# A helical minibinder against threonylcarbamoyl-AMP synthase

A tryptophan, followed in its loop by proline, glycine and proline, is the landmark of this site on bacterial threonylcarbamoyl-AMP synthase. Around it lie small hydrophobic side chains, exposed backbone and charges of both signs.

Target sequence: MKSPPGRVADIQRAADVLRAGGLVAFPTETVYGLGADAENHDAVARIFDVKGRPRSHPLIIHIRTSSQLREWADDVSAAAQLLSERFWPGPLTLVLRRGRRVSLVATGGGETVALRVPAHAVALELLGAFGGGIAAPSANRFGSVSPTRAAHVRDELGTAVDFVLDGGPCEVGIESTIVDVTGEGAVILRPGGVTREELEDVLGRTVQVGSRSPVRAPGQHALHYAPRARVMLVEPHDLVREAIRLAARGERVGVLLPGGTARVPGNVSMLVVPDSMMEYAHQLYDMLRELDRRGCNVIVASLPAEDRLGLAIADRLRRAAGPRGREAGREEVPQSGDDGRSLNW

Starting binder, 90 residues: MSPEEMMRTLERIFRTLRRAQQAIYDAIDETYEFARELRERRERGESTDLEDEMERMSYELSDEERGVEMAIYRMRRRVVRMMVEVSRRR

Predicted structure:
Amino acid sequence: MKSPPGRVADIQRAADVLRAGGLVAFPTETVYGLGADAENHDAVARIFDVKGRPRSHPLIIHIRTSSQLREWADDVSAAAQLLSERFWPGPLTLVLRRGRRVSLVATGGGETVALRVPAHAVALELLGAFGGGIAAPSANRFGSVSPTRAAHVRDELGTAVDFVLDGGPCEVGIESTIVDVTGEGAVILRPGGVTREELEDVLGRTVQVGSRSPVRAPGQHALHYAPRARVMLVEPHDLVREAIRLAARGERVGVLLPGGTARVPGNVSMLVVPDSMMEYAHQLYDMLRELDRRGCNVIVASLPAEDRLGLAIADRLRRAAGPRGREAGREEVPQSGDDGRSLNW
Amino acid sequence: MSPEEMMRTLERIFRTLRRAQQAIYDAIDETYEFARELRERRERGESTDLEDEMERMSYELSDEERGVEMAIYRMRRRVVRMMVEVSRRR
Repeated sequence: MKSPPGRVADIQRAADVLRAGGLVAFPTETVYGLGADAENHDAVARIFDVKGRPRSHPLIIHIRTSSQLREWADDVSAAAQLLSERFWPGPLTLVLRRGRRVSLVATGGGETVALRVPAHAVALELLGAFGGGIAAPSANRFGSVSPTRAAHVRDELGTAVDFVLDGGPCEVGIESTIVDVTGEGAVILRPGGVTREELEDVLGRTVQVGSRSPVRAPGQHALHYAPRARVMLVEPHDLVREAIRLAARGERVGVLLPGGTARVPGNVSMLVVPDSMMEYAHQLYDMLRELDRRGCNVIVASLPAEDRLGLAIADRLRRAAGPRGREAGREEVPQSGDDGRSLNW
Repeated sequence: MSPEEMMRTLERIFRTLRRAQQAIYDAIDETYEFARELRERRERGESTDLEDEMERMSYELSDEERGVEMAIYRMRRRVVRMMVEVSRRR
């Protein structure tokens, strides 16, 4: 699709907004980010206010090239170098020891920094025109579904954002893989478009998905990636039965149904899940937004196979379901493997 | 062909695609700077008809370059998936 005339001017304007301490929503291959000059303390603080995001939750700093790693991080391990060489530009975020350049507001007061070189021409052009790092979480209100189109950002954040740089729909559709490389080895804090299998191939060893002891206030878990509708996870063979049961109780039911000829009553909203996990990831947030738009108050879904990209889709569905994912047929409790850092992304 | 030979070949292809991606980013950067300068001249009322036409053509070139960048990204991702398949079947 041909870009409209004046896109260079949009990038110039976005860079000027960043230099002036403003907020720019910008595209990546994963989701739209709400960006600020990573070195401008007040601008970064505004991100938290606009999103309603806790200040303890660190942001991802987007940089133009991997050669800038040592400008932002003090200790670049062999693992960090191998992963950046293989996957950047791309949907991979590395967590490293914080360097002097990083604002403590962007790190949430912590000793680590999250860095990424995005694989999107418009994002890289903006980074080049701006000449610095851009701190950016996803461009949605905290806890809600991430935006994959400029319209999503405009609808949700409106005039709270100083400029929206439109780069079209996001290719991947879900947030980047986050890998902690501060210790020995590498630990996945959030699965995403770079799969565990791909990381293991590069590193020549098993890579764990992060898990931590549950501590803190009992029964309080933040929902992430959540539509307004409640998400209920069931086994695939129970999807239609549960949707019918809930509709019979007067609920406005949506169902994410794997392909096939299964039928639902006309009073149940149904979307067919693509067979390709890549296409499913690309559409996941659009499907959740669509069921909300149809007025559903409950969405019934099942987890895909949890290998490769299916691991990331399953992670997002579990977080969207939250602690109330415990239902008849399949009981899922939000896992404490969503450590404070993976929940903050 | 042995899995080791396959892997060495895939690694060469990956490195070649990475160089191609760097080259397209360099072209994108140069096209951006050319277009930016032309736009600034037009906005100051200092541009010629040729410069205005070059500005418009630079936007079309930029669109084509971004398409190539995305294609190279997809090819890099595919090569990595092929590497994983070779590794899993050793």

The binder laid two helices across the site, from target V8 at one end, past the loop holding target W88, to target D201 at the other. Each candidate was made from the best design so far, called the parent, and compared with it. Every gain, loss or lack of change described here was estimated by computation, as was every structure, and none was measured. Residues belong to the binder unless identified as the target's.

Candidate 1. E69Q, in helix 2, improved predicted binding. The glutamate had rested against target A121, and glutamine kept that contact while adding a hydrogen bond to the same residue's backbone. An amide can donate a hydrogen bond where a carboxylate cannot, which probably explains the gain. Elsewhere, Q21 reached target P89 and Y59 left target G6. This candidate became the parent.

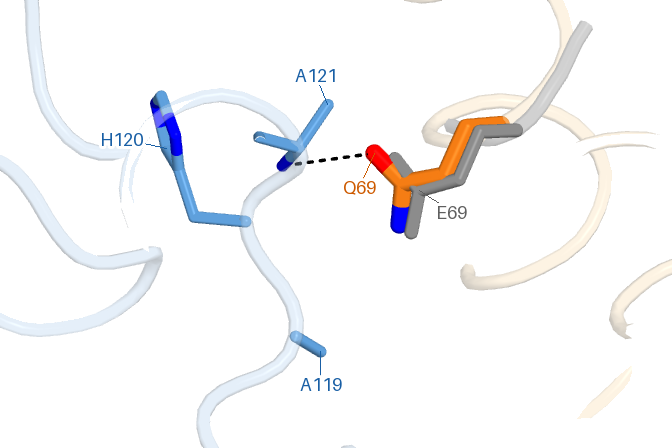
E69Q beside target A119, H120 and A121, with the old side chain gray, the new one orange and target residues blue. Here and below, any dashes link polar atoms that lie close in one sampled model; only those that persist from model to model count as bonds in the text.

Candidate 2. R77F, in helix 2, greatly reduced predicted binding. The arginine had formed a salt bridge with target E198 and a hydrogen bond to the backbone of target G193. Phenylalanine can do neither, a likely reason why the model could no longer place the binder reliably.

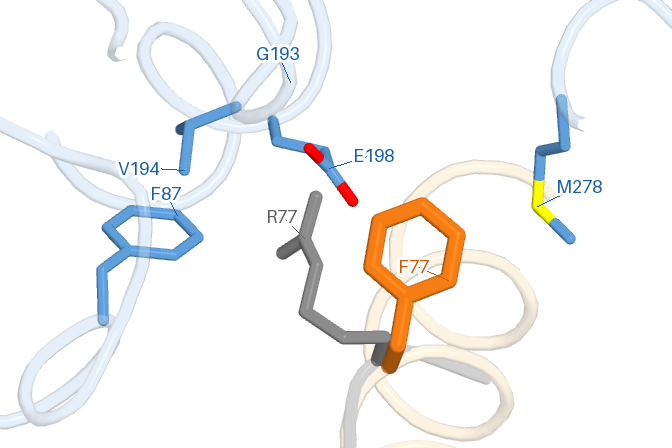
R77F overlaid on the parent's pose, near target F87, G193, V194 and E198.

Candidate 3. Q21N + R77G + E85R was far less likely to bind, by the model. No dependable pose emerged. In the parent, Q21 had touched target P89, while R77 and binder E85 had paired with target E198 and R308, respectively. Removing one charge, reversing another and putting flexible glycine in a helix could each have contributed.

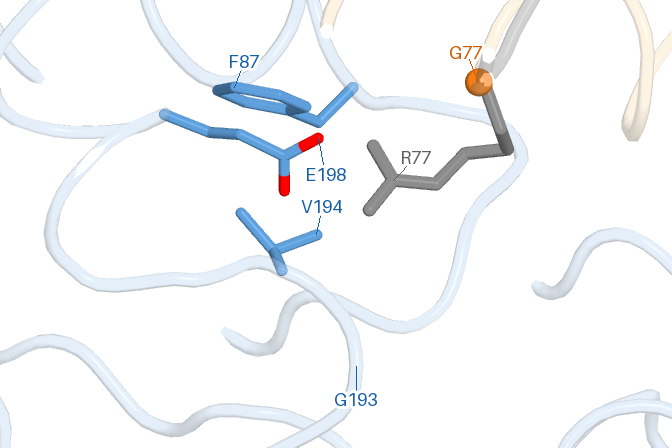
R77G overlaid on the parent's pose, with target F87, G193, V194 and E198.

Candidate 4. With F14Y + Y25M + V84R, predicted binding fell sharply. In helix 1, Y14 added a hydrogen bond to the backbone of target R86, and M25 exchanged target P89 for target R64 while staying on target L124. In helix 2, R84 replaced valine's packing against target E197, E198 and D201 with a salt bridge to the last of these. The new polar contacts may not have repaid the lost packing, but no single mutation could be blamed.

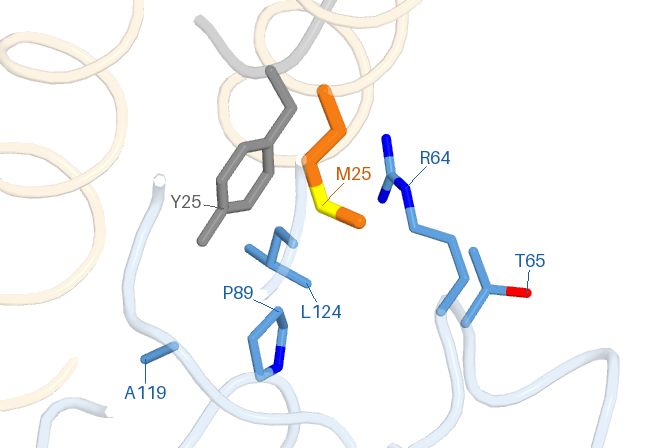
Y25M among target R64, P89, A119 and L124.

Candidate 5. E11D + F14H + Y59M reduced predicted binding. Shortening E11 to aspartate cost helix 1 a salt bridge with target R86, although H14 still lay against that arginine. In helix 2, M59 touched target R7 where tyrosine had touched target V8. The lost salt bridge was a plausible cause, though it was not tested alone.

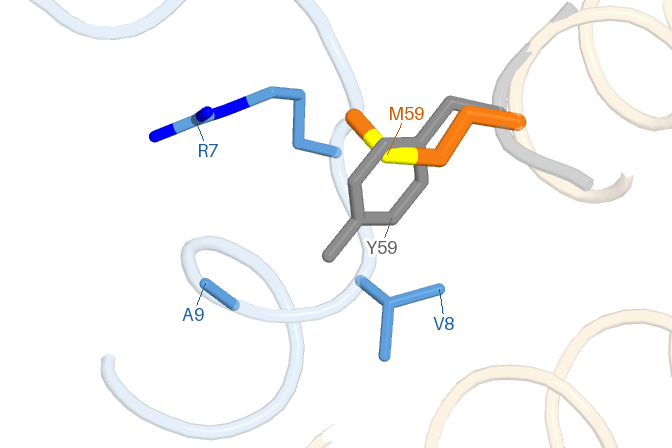
Y59M next to target R7, V8 and A9.

Candidate 6. Predicted binding was much reduced by R74N + R81L + E85D, all in helix 2. R74 had paired with target E171 and binder E85 with target R308, whereas R81 had only grazed target E198 and M278. The new pose was too uncertain to interpret, but neutralizing one salt-bridge partner and shortening another may have undone both pairs.

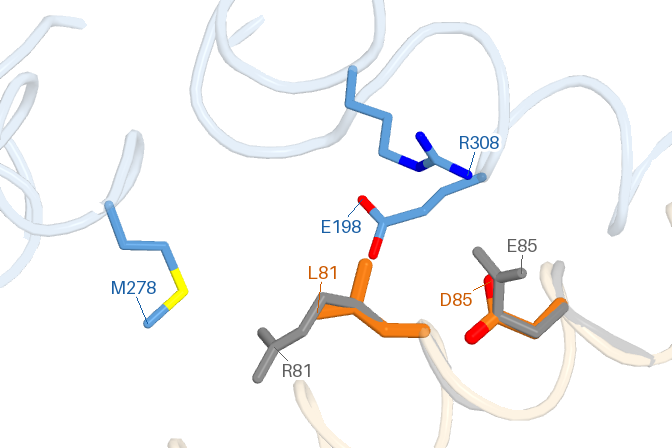
R81L and E85D overlaid on the parent's pose, near target E198, M278 and R308.

Candidate 7. S87K, near the end of helix 2, made the design much less likely to bind, by the model. Serine had hydrogen-bonded to target D201. Lysine lay against that aspartate, formed a salt bridge with it and bonded to its backbone, while distant Q21 lost target P89. These contacts did not explain so large a drop.

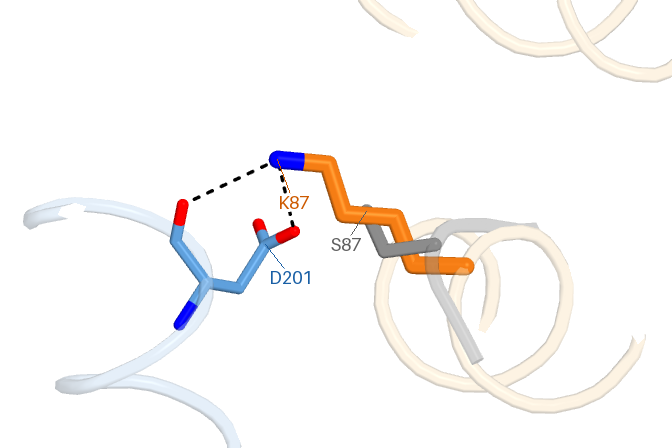
S87K beside target D201.

Candidate 8. R74A strongly reduced predicted binding. Alanine could not replace the salt bridge from helix 2 to target E171, and the model found no convincing arrangement of the complex. This single mutation suggested that the pair mattered, and that losing it could have been enough to account for candidate 6.

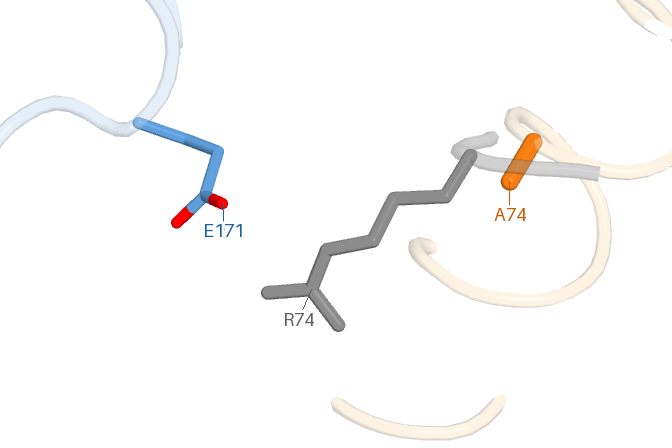
R74A with target E171.

Candidate 9. For D29Y + R76Y + V84K, predicted binding was greatly reduced. The parent had used D29 for a salt bridge with target R64, R76 for a hydrogen bond to the backbone of target P89, and V84 for packing against target E197, E198 and D201. With all three altered and no trustworthy pose, their effects could not be separated.

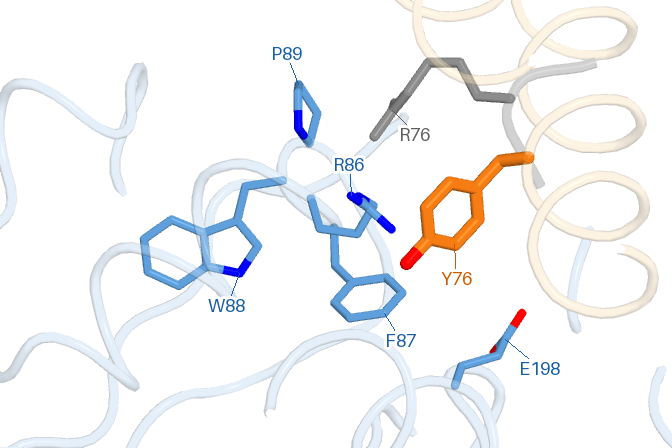
R76Y overlaid on the parent's pose, near target R86, F87, W88 and P89.

Candidate 10. R76Y alone also caused a large reduction in predicted binding. The binder adopted a different pose, with Y76 against target E171 and the bond to the backbone of target P89 gone. Arginine's long, flexible side chain seemed suited to reaching that loop in a way a rigid ring was not.

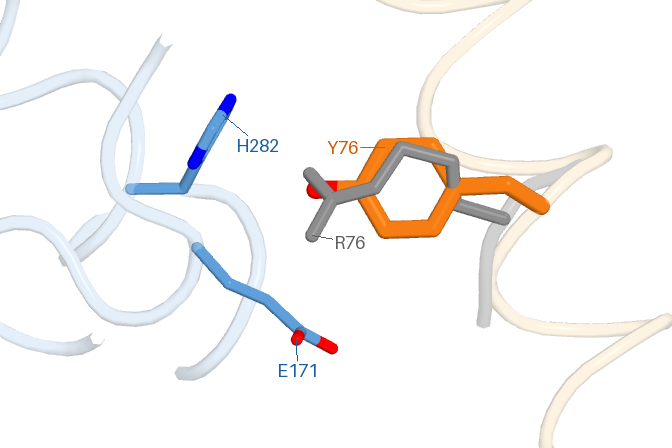
R76Y with target E171 and H282, the parent overlaid on the candidate's pose.

Candidate 11. Q69L left the design far less likely to bind, by the model. Its placement on the target became uncertain. Leucine is close to glutamine in size, but its side chain cannot bond to the backbone of target A121, so the result supported the idea that the amide was useful here.

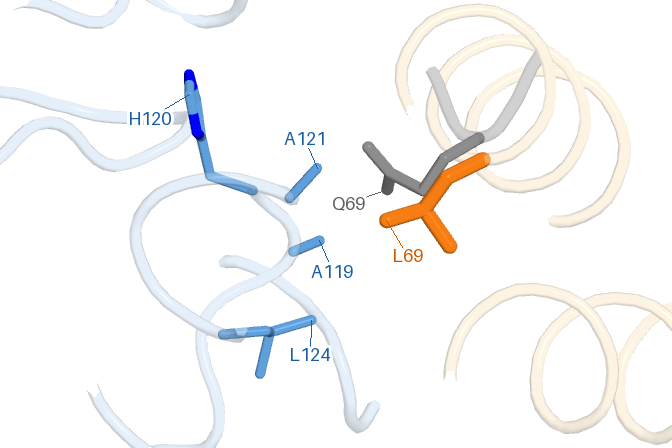
Q69L near target A119, H120, A121 and L124.

Candidate 12. Predicted binding improved with Y59D, in helix 2. Tyrosine had simply leaned on target V8, whereas aspartate hydrogen-bonded to its backbone and lay against target R7. These target residues begin a helix, where free backbone NH groups welcome a carboxylate, and this probably favored the change. R66 also gained a bond to the backbone of target P5, while Q21 lost target P89. The new parent carried E69Q + Y59D.

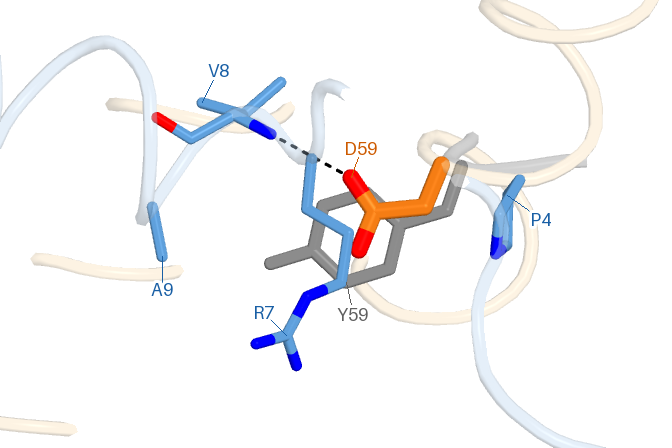
Y59D beside target P4, R7, V8 and A9.

Candidate 13. R8E + Y25M + Y32F, all in helix 1, was more likely to bind, by the model. Position 8 made no lasting target contact before or after. M25 kept target L124 but gave up target P89, which Q21 picked up. F32 let go of target Q12 and stayed on target V8, I11 and A129, a nonpolar patch suited to a plain ring. D59 gained a bond to the backbone of target R7, as R66 lost those to target P5 and G6. No mutation could be credited individually, and all three passed into the new parent.

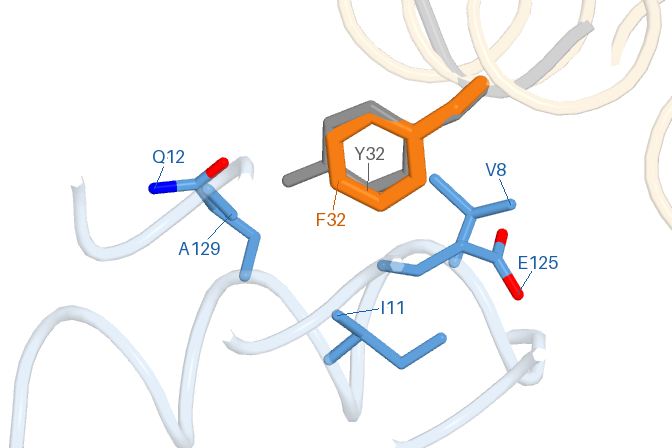
Y32F among target V8, I11, Q12, E125 and A129.

Candidate 14. R66D, in helix 2, reduced predicted binding. This position sat between opposite charges: arginine had paired with target E125 while lying close to positive target R7. Aspartate reversed the arrangement, pairing with target R7 and facing negative target E125. D59 also lost its bond to the backbone of target R7, and M70 shifted from target E171 to target H120. Pairing with the glutamate appeared to be the better compromise.

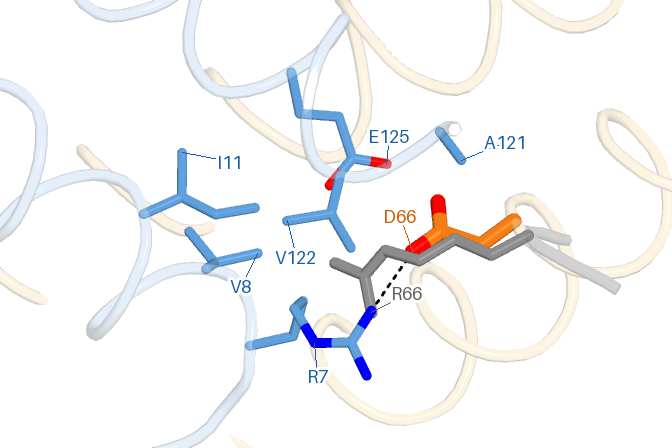
R66D with target R7, A121, V122 and E125.

Candidate 15. The model rated F14Y + F32N + Q69L less likely to bind. Y14 again bonded to the backbone of target R86. N32 gained a hydrogen bond to target E125 but left target I11 and A129. L69 touched target A121 without bonding to it, and D59 lost its bonds to the target backbone. Any of these losses could have mattered. Unlike candidate 11, this design kept a pose with L69, so that mutation's cost may depend on the surrounding sequence.

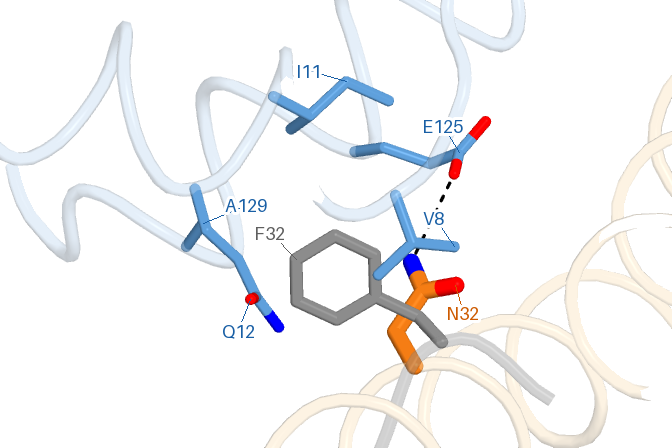
F32N near target V8, I11, E125 and A129.

Candidate 16. F14Y + V80R + R90M left predicted binding essentially unchanged. Y14 added its bond to the backbone of target R86. In helix 2, R80 kept valine's contacts with target R86, F87 and E198 and formed a salt bridge with that glutamate. Position 90, at the chain's end, had no steady contact either way. Losses elsewhere, including the salt bridge from D63 to target R7, may have offset the gains. The parent was retained.

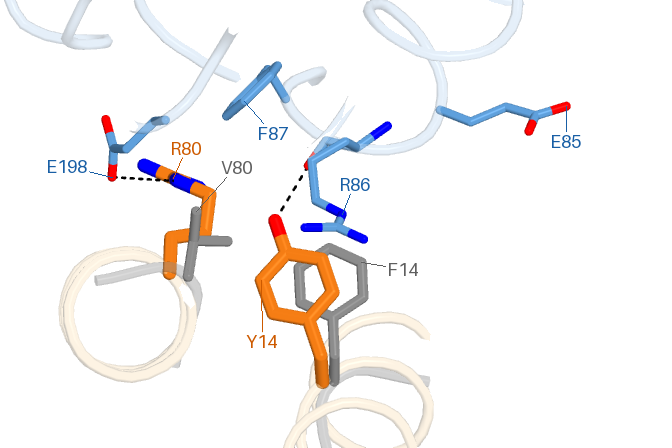
V80R and F14Y with target E85, R86, F87 and E198.

Candidate 17. After R39H, in helix 1, predicted binding was about the same. Histidine rested on target A9 as arginine had, suggesting that this contact did not need a full positive charge. Several contacts shifted elsewhere, with little net effect, and the mutation was not carried forward.

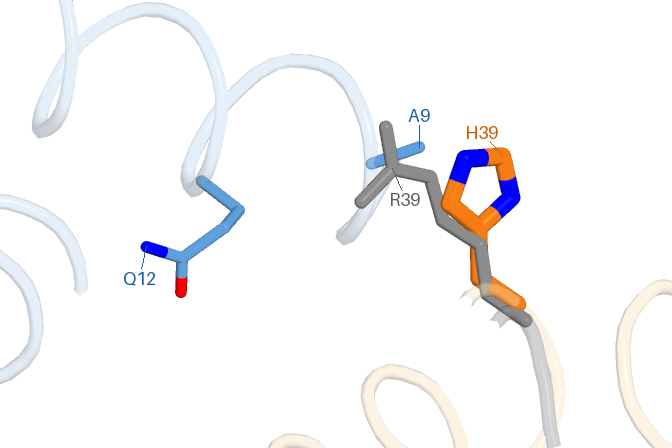
R39H beside target A9 and Q12.

The best design overall was candidate 13, carrying R8E + Y25M + Y32F + Y59D + E69Q. Its predicted binding was greatly improved over the start, and its interface was modelled with confidence.

Final sequence: MSPEEMMETLERIFRTLRRAQQAIMDAIDETFEFARELRERRERGESTDLEDEMERMSDELSDEERGVQMAIYRMRRRVVRMMVEVSRRR

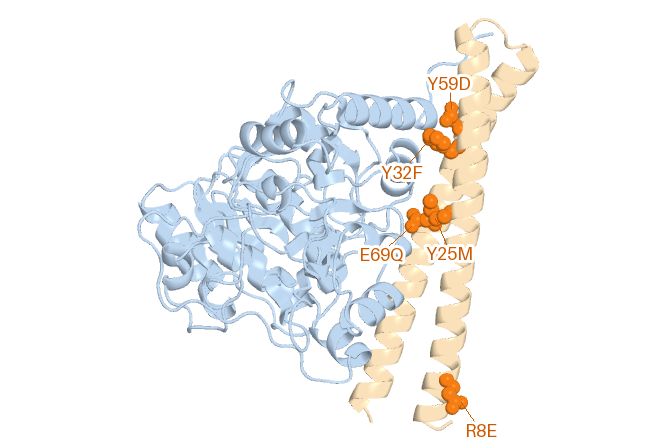
The whole final complex, with the target pale blue, the binder pale orange and side chains that differ from the start as orange spheres.

Against this target, the predictions favored a binder whose second helix offers polar side chains to exposed backbone and acidic residues. That meant aspartate at 59 for the backbone of target R7 and V8, and glutamine at 69 for that of target A121. It also meant arginines at 74 for target E171, at 76 for the backbone of target W88 and P89, and at 77 for target G193 and E198. Replacing any of these arginines alone was very costly. Arginine was also preferred to aspartate at 66, beside target E125, and serine to lysine at 87, beside target D201.

The favored design also placed nonpolar side chains at 32, on target V8, I11 and A129, at 25, on target L124, and at 84, along the target's acidic helix, though these positions were only changed alongside others. Position 39 accepted histidine, and 14, 80 and 90 tolerated a joint change. The predictions argued against trading the hydrogen-bond donors of helix 2 for aromatic or aliphatic groups, and against assuming that an extra salt bridge helps: none of the candidates that added one to target E198 or D201 improved predicted binding.